Target, an integrase DNA-binding domain-containing protein from Bacillota (possibly a single domain): MISKRRDDKCRVLQQGEWQEPSGRYRYKYTDSLGKRKILYSWRLKEADKMPEGKRADLSLREKERKVQSLQMQGITGSNI

Starting antibody Fv: VH: EVQLLESGGGLEQPGGSLRLSCVVSGFSISNNWLNWVRQAPGKGLEWVAIISANGGKTYHADSVKGRFTISRDDSKNTLFLQMNNLRAEDTAVYYCTTSDYDDYYATFDFWGQGTLVTVSS VL: DIVMTQSPLSLPVSPGEPASISCRSTQSLESKDLDHLDWYLQKPGQSPQLLIYLVLNQLSGVPDRFSGSGSGTYFTLKISRVEAEDFGVYYCVQLLRRPFTFGQGTKLEIK

Predicted complex (target, then binder):
């Protein structure tokens, strides 16, 4: 790999993270039951501002931490 | 601060007409899909109509199709609902909402406070 | 049309107790690895407000005690410990296909 993927602010995106042409971020992962899941946000990090006209939302990485925390507790995927 | 303000509600007779307006402040509506959602007194929520960000596509619930017309004027940052041939069943609080609707998903993001439409003889 | 059915329709709960609300659809809400199911809360005298979109995407102003789960045709909203500010009517809604359709609502009320 010659270079890492970056967002429109030249920040390195982590495994499973992607920025769409619109500027919206997504995170794709497979849960503990083998189901594909997708998280969205207009913000990558907690310190980022929401774009004009977009309703307040958690940053993508805040959502990732919540999902990862639930998976470590064995609570994720189906009946939570 | 984002605000949506509905107006134009009131009392009307069956067969009458009303035009609802929703003025948006705090951002430009030009990149948003816009909706009307209604709630009959003491009842649940019912989607009424949606208009695309560019205004080229409109969709209406079957219960209002042919009688109601959703429209927008982006120069005034305003959403409209023209309601013709009103019936008692149209009695409800009408909310305007914005949507971050695109090829991937939709939501009802910002909501107005609603305007009451009462249809009775 | 996709019919959304909530259960229970009335849920009396004491503050501090857990609450669980279910929502069923007559057709799968799955498309392209997403389940198009949102949860909204309408507090007395207020407009509805979004809590969770696409089953899992919780908003920044929504307390961590709220969680969404489910896939396909069955979905659940849970509140681990109900607080006074949580009372009101909860709606699920499918936004996969027009007409967009809401569940009947679940009134969370003080026991």
């Amino acid at each position: 790999m010659i270079s890492k993927r970056r967002d429109d602010k030249c920040r390195v995106l982590q495994q499973g993270e992607w920025q769409e042409p619109s500027g919206r971020y997504r995170y794709k992962y497979t849960d503990s039951l083998g189901k594909r899941k997708i998280l969205y946000s207009w913000r990558l990090k907690e310190a980022d501002k929401m774009p004009e006209g977009k309703r307040a939302d958690l940053s993508l990485r805040e959502k990732e931490r919540k999902v990862q925390s639930l998976q470590m507790q064995g609570i994720t995927g189906s009946n939570i | 601060e984002v605000q949506l303000l509905e107006s134009g509600g009131g009392l009307e007779q069956p067969g009458g007409s009303l035009r609802l307006s929703c003025v948006v402040s705090g951002f430009s509506i030009s990149n948003n899909w816009l909706n009307w959602v209604r709630q009959a007194p003491g009842k649940g929520l019912e989607w009424v109509a949606i208009i695309s960000a560019n205004g080229g596509k409109t969709y209406h619930a079957d219960s209002v199709k042919g009688r109601f017309t959703i429209s927008r004027d982006d120069s005034k940052n305003t959403l409209f609902l023209q309601m013709n041939n009103l019936r008692a069943e149209d009695t409800a609080v009408y909310y305007c909402t914005t949507s971050d609707y695109d090829d991937y998903y939709a939501t009802f993001d910002f909501w107005g406070q609603g305007t009451l439409v009462t249809v009775s003889s | 049309d996709i019919v959304m059915t909530q259960s229970p329709l009335s849920l009396p709960v004491s503050p501090g107790e857990p609450a669980s609300i279910s929502c069923r659809s007559t057709q799968s809400l799955e498309s392209k690895d997403l389940d198009h199911l949102d949860w909204y809360l309408q507090k007395p005298g207020q407009s509805p407000q979004l809590l969770i979109y696409l089953v899992l995407n919780q908003l920044s102003g929504v307390p961590d005690r709220f969680s969404g789960s489910g896939s396909g045709t069955y979905f659940t909203l849970k509140i681990s410990r109900v607080e006074a500010e949580d009372f009101g009517v909860y709606y699920c809604v499918q936004l996969l296909r027009r007409p967009f359709t809401f569940g009947q609502g679940t009134k969370l009320e003080i026991k």

The site was largely basic. The heavy chain met target Arg24, Tyr40 and the loop carrying Lys54 and Arg55. The light chain covered the target strand from Arg36 to Tyr40, loop residues Arg55, Asp57 and Leu58, and helical Lys63 and Lys66. Binder residues are labelled heavy or light, with sequential numbering along each chain. Nothing was assayed: all structures and effects on binding were computational predictions. Each mutant was compared with the parent sequence, the best design at that point.

Light Tyr53, a framework residue, was changed to Thr. The tyrosine had hydrogen-bonded to target Asp57, Lys63 and the Tyr40 backbone. Judged against the parent sequence, the change conferred greatly diminished predicted binding. The Fv could no longer be placed reliably, probably because threonine was too short to bridge the target's strand, loop and helix.

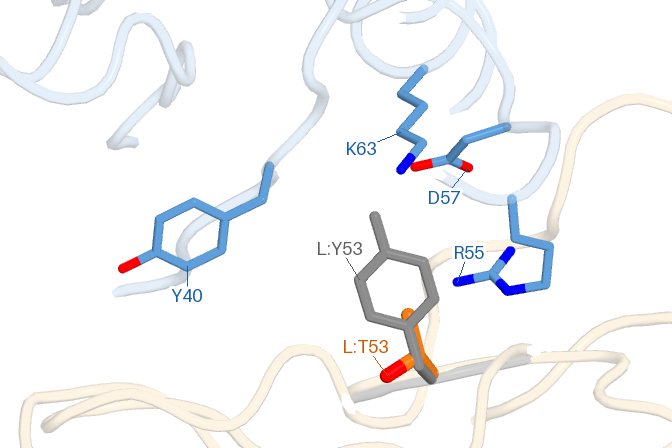
Light Tyr53 (gray) to Thr (orange), overlaid on the parent pose, with target Tyr40, Arg55, Asp57 and Lys63 in blue. Dashes in these pictures mark polar contacts in a single prediction; the discussion ignores those that don't recur across predictions.

Light Asn57 to Thr replaced a CDR-L2 amide that hydrogen-bonded to target Lys63 and the Tyr40 backbone. When it was introduced, binding was predicted to weaken sharply. No dependable binding mode emerged. A short, branched side chain may have been unable to reach the same partners.

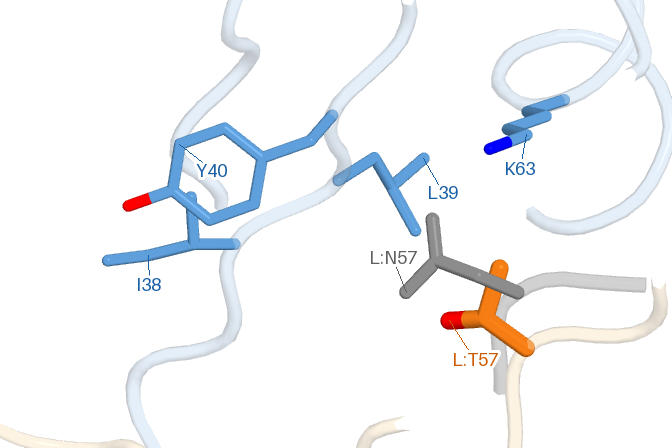
Light Asn57 to Thr, with target Ile38, Leu39, Tyr40 and Lys63.

Heavy Phe27, which rested against target Glu52 and Gly53 from CDR-H1, was changed to Trp. This mutant was predicted to bind worse. Tryptophan kept the contact with target Gly53 but lost Glu52, suggesting that the larger ring fitted this loop less well.

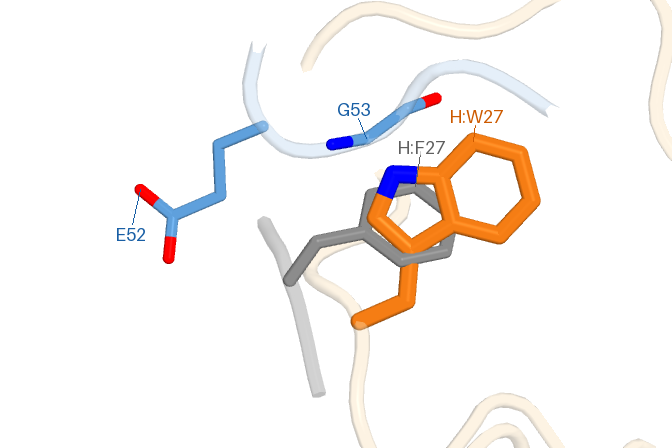
Heavy Phe27 to Trp, with target Glu52 and Gly53.

Light Leu59 to Val shortened a CDR-L2 side chain lying against target Arg55 and Asp57. Relative to the parent sequence, it conferred diminished computed binding. Valine only grazed target Arg55, Ala56 and Asp57, presumably lacking the reach to pack closely. Light Ser60 shifted from target Leu58 to Ala56, and light Asp33 lost its salt bridge to target Arg36.

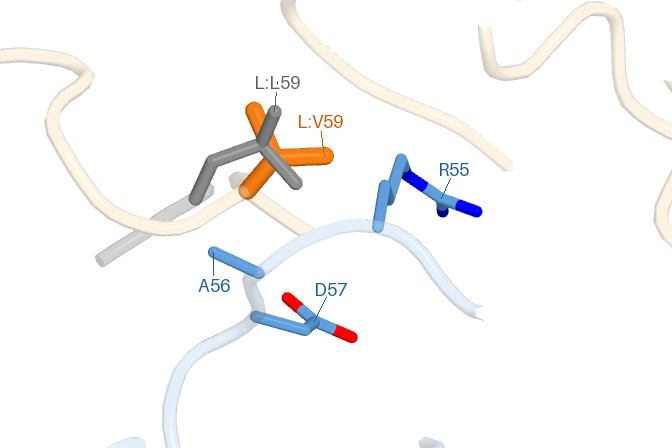
Light Leu59 to Val, with target Arg55, Ala56 and Asp57.

Light Leu59 to Phe put an aromatic ring at the same contact with target Arg55 and Asp57. With this change, modelled binding weakened greatly. The arrangement of the complex was uncertain, and the rigid ring may have been too bulky for the space.

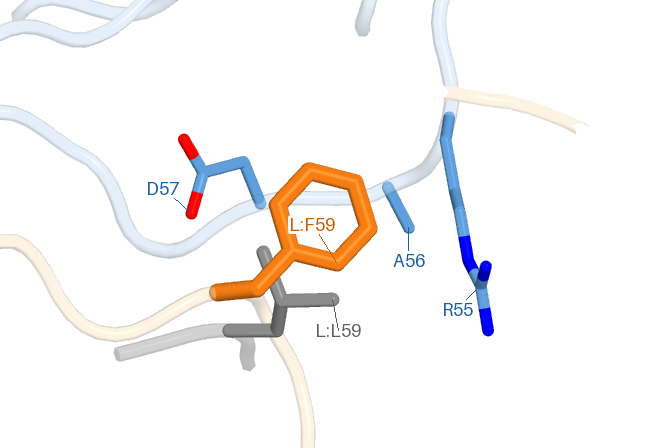
Light Leu59 to Phe, with target Arg55, Ala56 and Asp57.

Light Asn57 to Gln lengthened the side chain that bonded to target Lys63 and the Tyr40 backbone. The mutant was predicted to bind better and became the parent sequence. Glutamine kept those hydrogen bonds, added one to the target Ile38 backbone and packed against Leu39. The extra methylene probably let the amide engage more of the strand. Light Asp33 lost its salt bridge to target Arg36, and light Leu56 its contact with target Lys37.

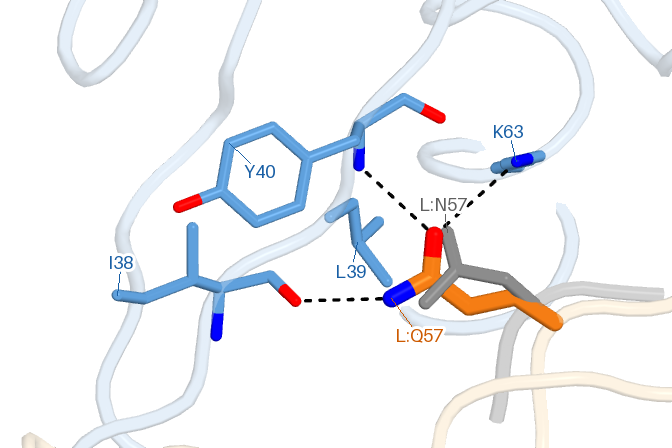
Light Asn57 to Gln, with target Ile38, Leu39, Tyr40 and Lys63.

Heavy Ala53 to Ser, Tyr104 to Glu and Thr107 to Ser were combined. The alanine had no stable target contact, the tyrosine brushed target Glu20, Arg24 and Tyr40, and the threonine brushed target Arg55. Against the parent sequence, the set conferred improved predicted binding and was carried forward. The new residues made marginal contact at most, and heavy Phe110 lost contact with target Gly53, so the contacts did not explain the gain. Added negative charge may have suited the basic site, but no single change could be credited.

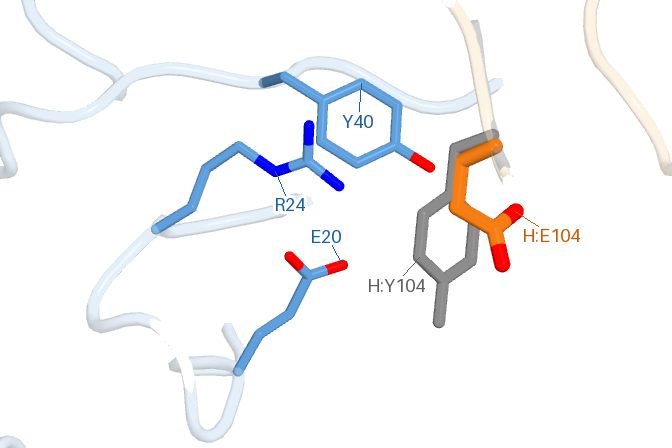
Heavy Tyr104 to Glu, with target Glu20, Arg24 and Tyr40.

Light Asp33 to Asn, Gln57 to Phe and Gln58 to Leu were made together. Light Asp33 had touched target Arg36 and Ile38, light Gln57 had bonded to the target strand backbone and Lys63, and light Gln58 to target Lys66. Once these changes were introduced, predicted binding fell steeply. No reliable complex was obtained. Loss of the glutamine hydrogen bonds was a plausible cause, although the effects could not be separated.

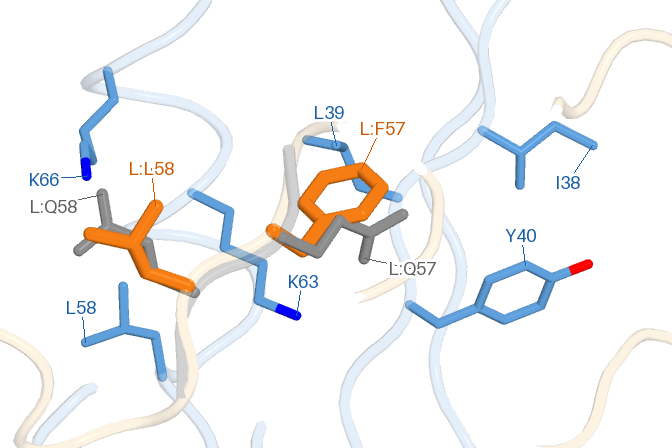
Light Gln57 to Phe and Gln58 to Leu, overlaid on the parent pose, with target Ile38, Tyr40, Lys63 and Lys66.

Heavy Tyr105 in CDR-H3 was changed to Leu. The tyrosine had hydrogen-bonded to target Arg24 and lain against Tyr40. This mutant was computed to bind far worse. Leucine touched both target residues without the hydrogen bond, and light Asp35 lost a salt bridge to target Lys37. An aliphatic side chain was apparently a poor substitute for the phenolic ring.

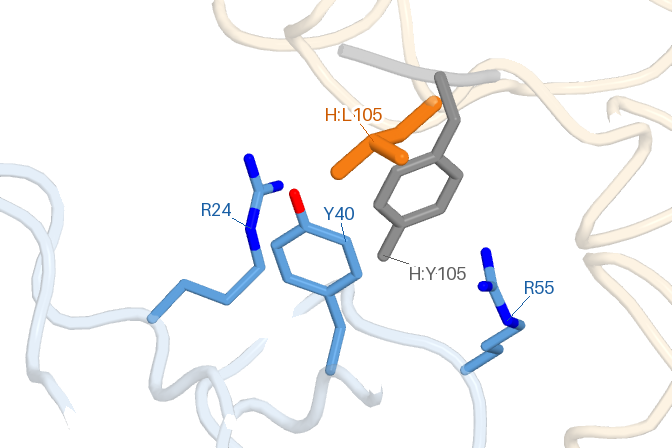
Heavy Tyr105 to Leu, with target Arg24, Tyr40 and Arg55.

Heavy Gly26 to Arg altered a CDR-H1 position with no persistent target contact. Judged against the parent sequence, it conferred essentially no change in predicted binding and was not kept. Arginine also found no steady partner, which probably explained the tolerance.

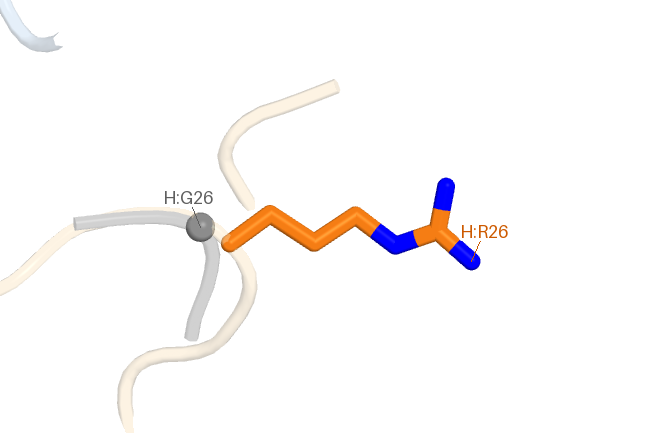
Heavy Gly26 to Arg, with no target residue near enough to show.

Light Tyr53 to His replaced the ring that packed against target Arg55 and Asp57 and bonded to Asp57, Lys63 and the Tyr40 backbone. On its introduction, binding was predicted to weaken severely. Of these contacts, histidine retained only the packing against target Arg55, while heavy Asp100 gained contact with target Trp42. The smaller ring evidently could not reproduce the reach of the tyrosine hydroxyl.

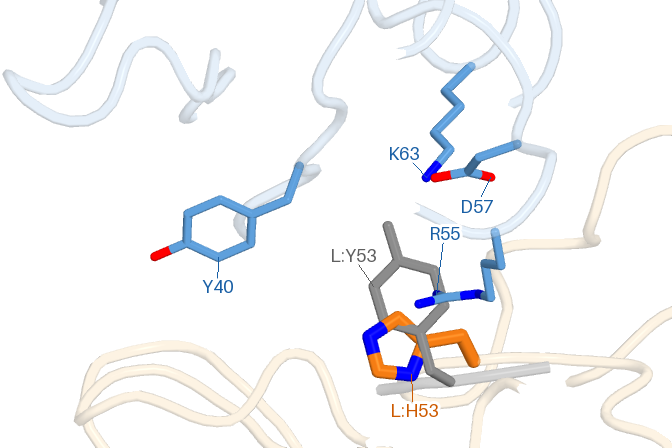
Light Tyr53 to His, with target Tyr40, Arg55, Asp57 and Lys63.

Light Leu59, now lying against target Arg55 and Ala56, was changed to Tyr. The mutant was expected to bind far worse. As with phenylalanine, its position on the target was unresolved. Together with the valine result, this suggested a space suited to leucine's size and shape.

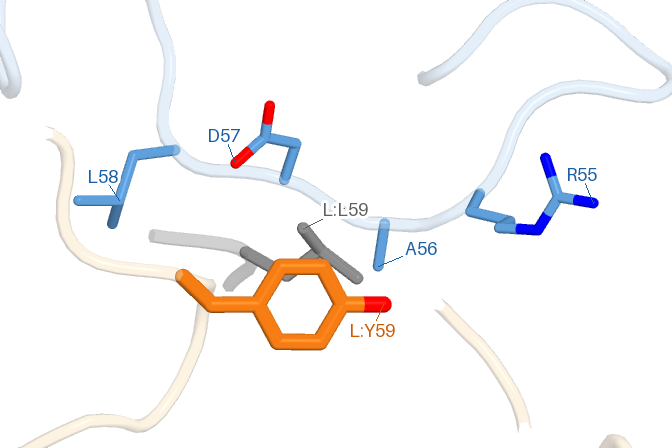
Light Leu59 to Tyr, with target Arg55, Ala56, Asp57 and Leu58.

Heavy Asp109 to Leu and Phe110 to Tyr were combined with light Leu56 to Met. The aspartate had formed a salt bridge with target Arg55, the phenylalanine had packed against target Lys54 and Arg55, and the leucine had skimmed target Tyr29 and Leu39. Compared with the parent sequence, the set conferred diminished modelled binding. Heavy Leu109 still touched target Arg55, heavy Tyr110 bonded to the target Gly53 backbone, and light Met56 packed against target Leu39. Salt bridges to target Arg24, Lys54 and Arg55 disappeared, however, perhaps outweighing these contacts and new hydrogen bonds from heavy Ser99 and Asp100.

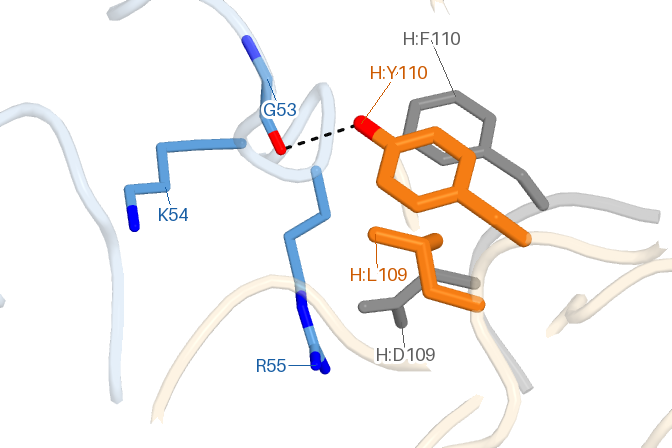
Heavy Phe110 to Tyr and Asp109 to Leu, with target Gly53, Lys54 and Arg55.

Heavy Asp100 to Val, Tyr105 to Glu and Asp109 to Glu were made together. The aspartates had paired with target Lys54 and Arg55, respectively, and the tyrosine had engaged target Arg24 and Tyr40. With these changes in place, predicted binding weakened greatly. The complex could not be modelled with confidence. Removing a salt bridge and an aromatic contact may both have contributed.

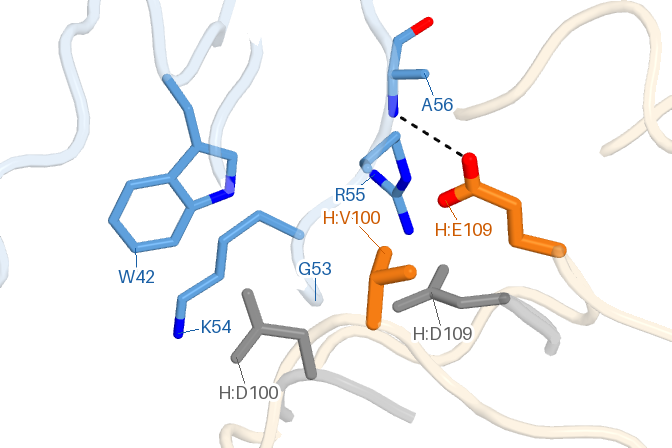
Heavy Asp109 to Glu and Asp100 to Val, with target Trp42, Gly53, Lys54, Arg55 and Ala56.

Heavy Ala106 to Leu enlarged a CDR-H3 residue with no stable target contact. This mutant was predicted to bind better and became the parent sequence. Leucine made no lasting contact either, but heavy Glu104 gained a hydrogen bond to target Tyr40. The effect was probably indirect, through the conformation of the loop.

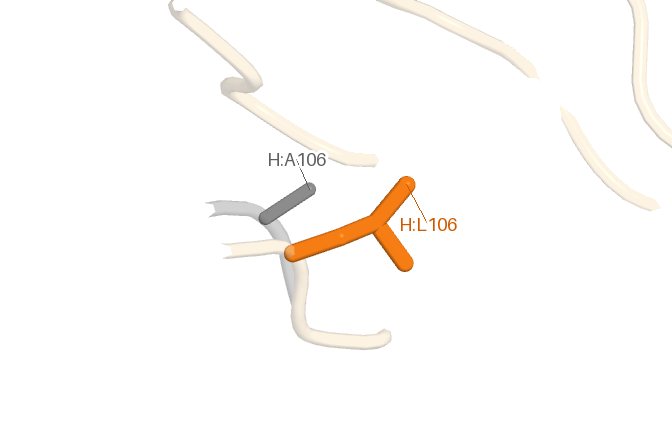
Heavy Ala106 to Leu, with no target residue near enough to show.

Heavy Tyr105 to Ala removed the ring lying against target Tyr40. Judged against the parent sequence, it conferred greatly diminished predicted binding. Alanine had no steady contact with the target. Because the tyrosine in this parent no longer bonded to target Arg24, the result pointed to lost aromatic packing, consistent with the leucine mutant.

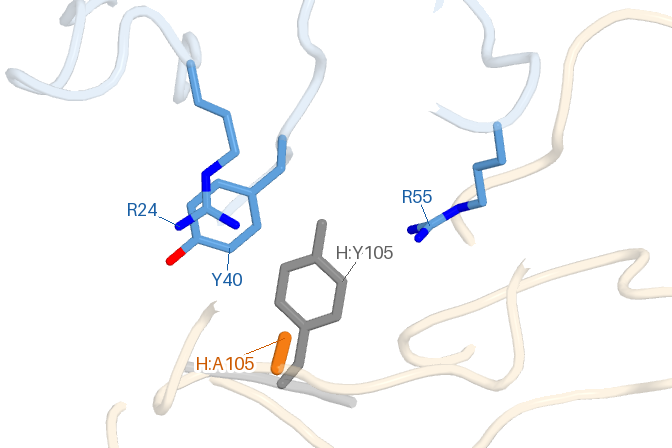
Heavy Tyr105 to Ala, with target Arg24, Tyr40 and Arg55.

The best design carried light Asn57 to Gln and heavy Ala53 to Ser, Tyr104 to Glu, Ala106 to Leu and Thr107 to Ser. It was predicted to bind far better than the starting Fv, with a confidently modelled interface.

Final sequence: VH: EVQLLESGGGLEQPGGSLRLSCVVSGFSISNNWLNWVRQAPGKGLEWVAIISSNGGKTYHADSVKGRFTISRDDSKNTLFLQMNNLRAEDTAVYYCTTSDYDDEYLSFDFWGQGTLVTVSS VL: DIVMTQSPLSLPVSPGEPASISCRSTQSLESKDLDHLDWYLQKPGQSPQLLIYLVLQQLSGVPDRFSGSGSGTYFTLKISRVEAEDFGVYYCVQLLRRPFTFGQGTKLEIK

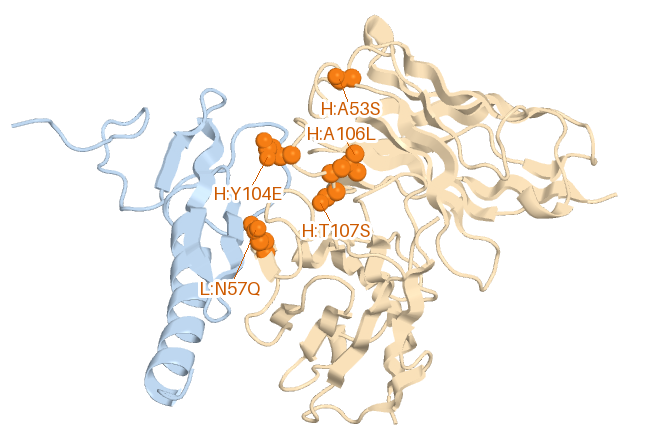
The final complex, with the target pale blue, the binder pale orange and the changed side chains as orange spheres.

Overall, the predictions favored light-chain polar groups long enough to reach the target strand backbone and Lys63, namely Tyr at light 53 and Gln at light 57. For packing, they favored Leu at light 59 beside target Arg55, Tyr at heavy 105 against target Tyr40, and Phe over Trp at heavy 27. Acidic heavy Asp100, Asp102 and Asp109 complemented target Lys54, Arg24 and Arg55, although none was tested alone, and Leu at heavy 106 appeared to help indirectly. The predictions disfavored shorter side chains at light 53, loss of the amide at light 57, valine or aromatic rings at light 59, removal of the ring at heavy 105, and combinations that stripped salt bridges from CDR-H3.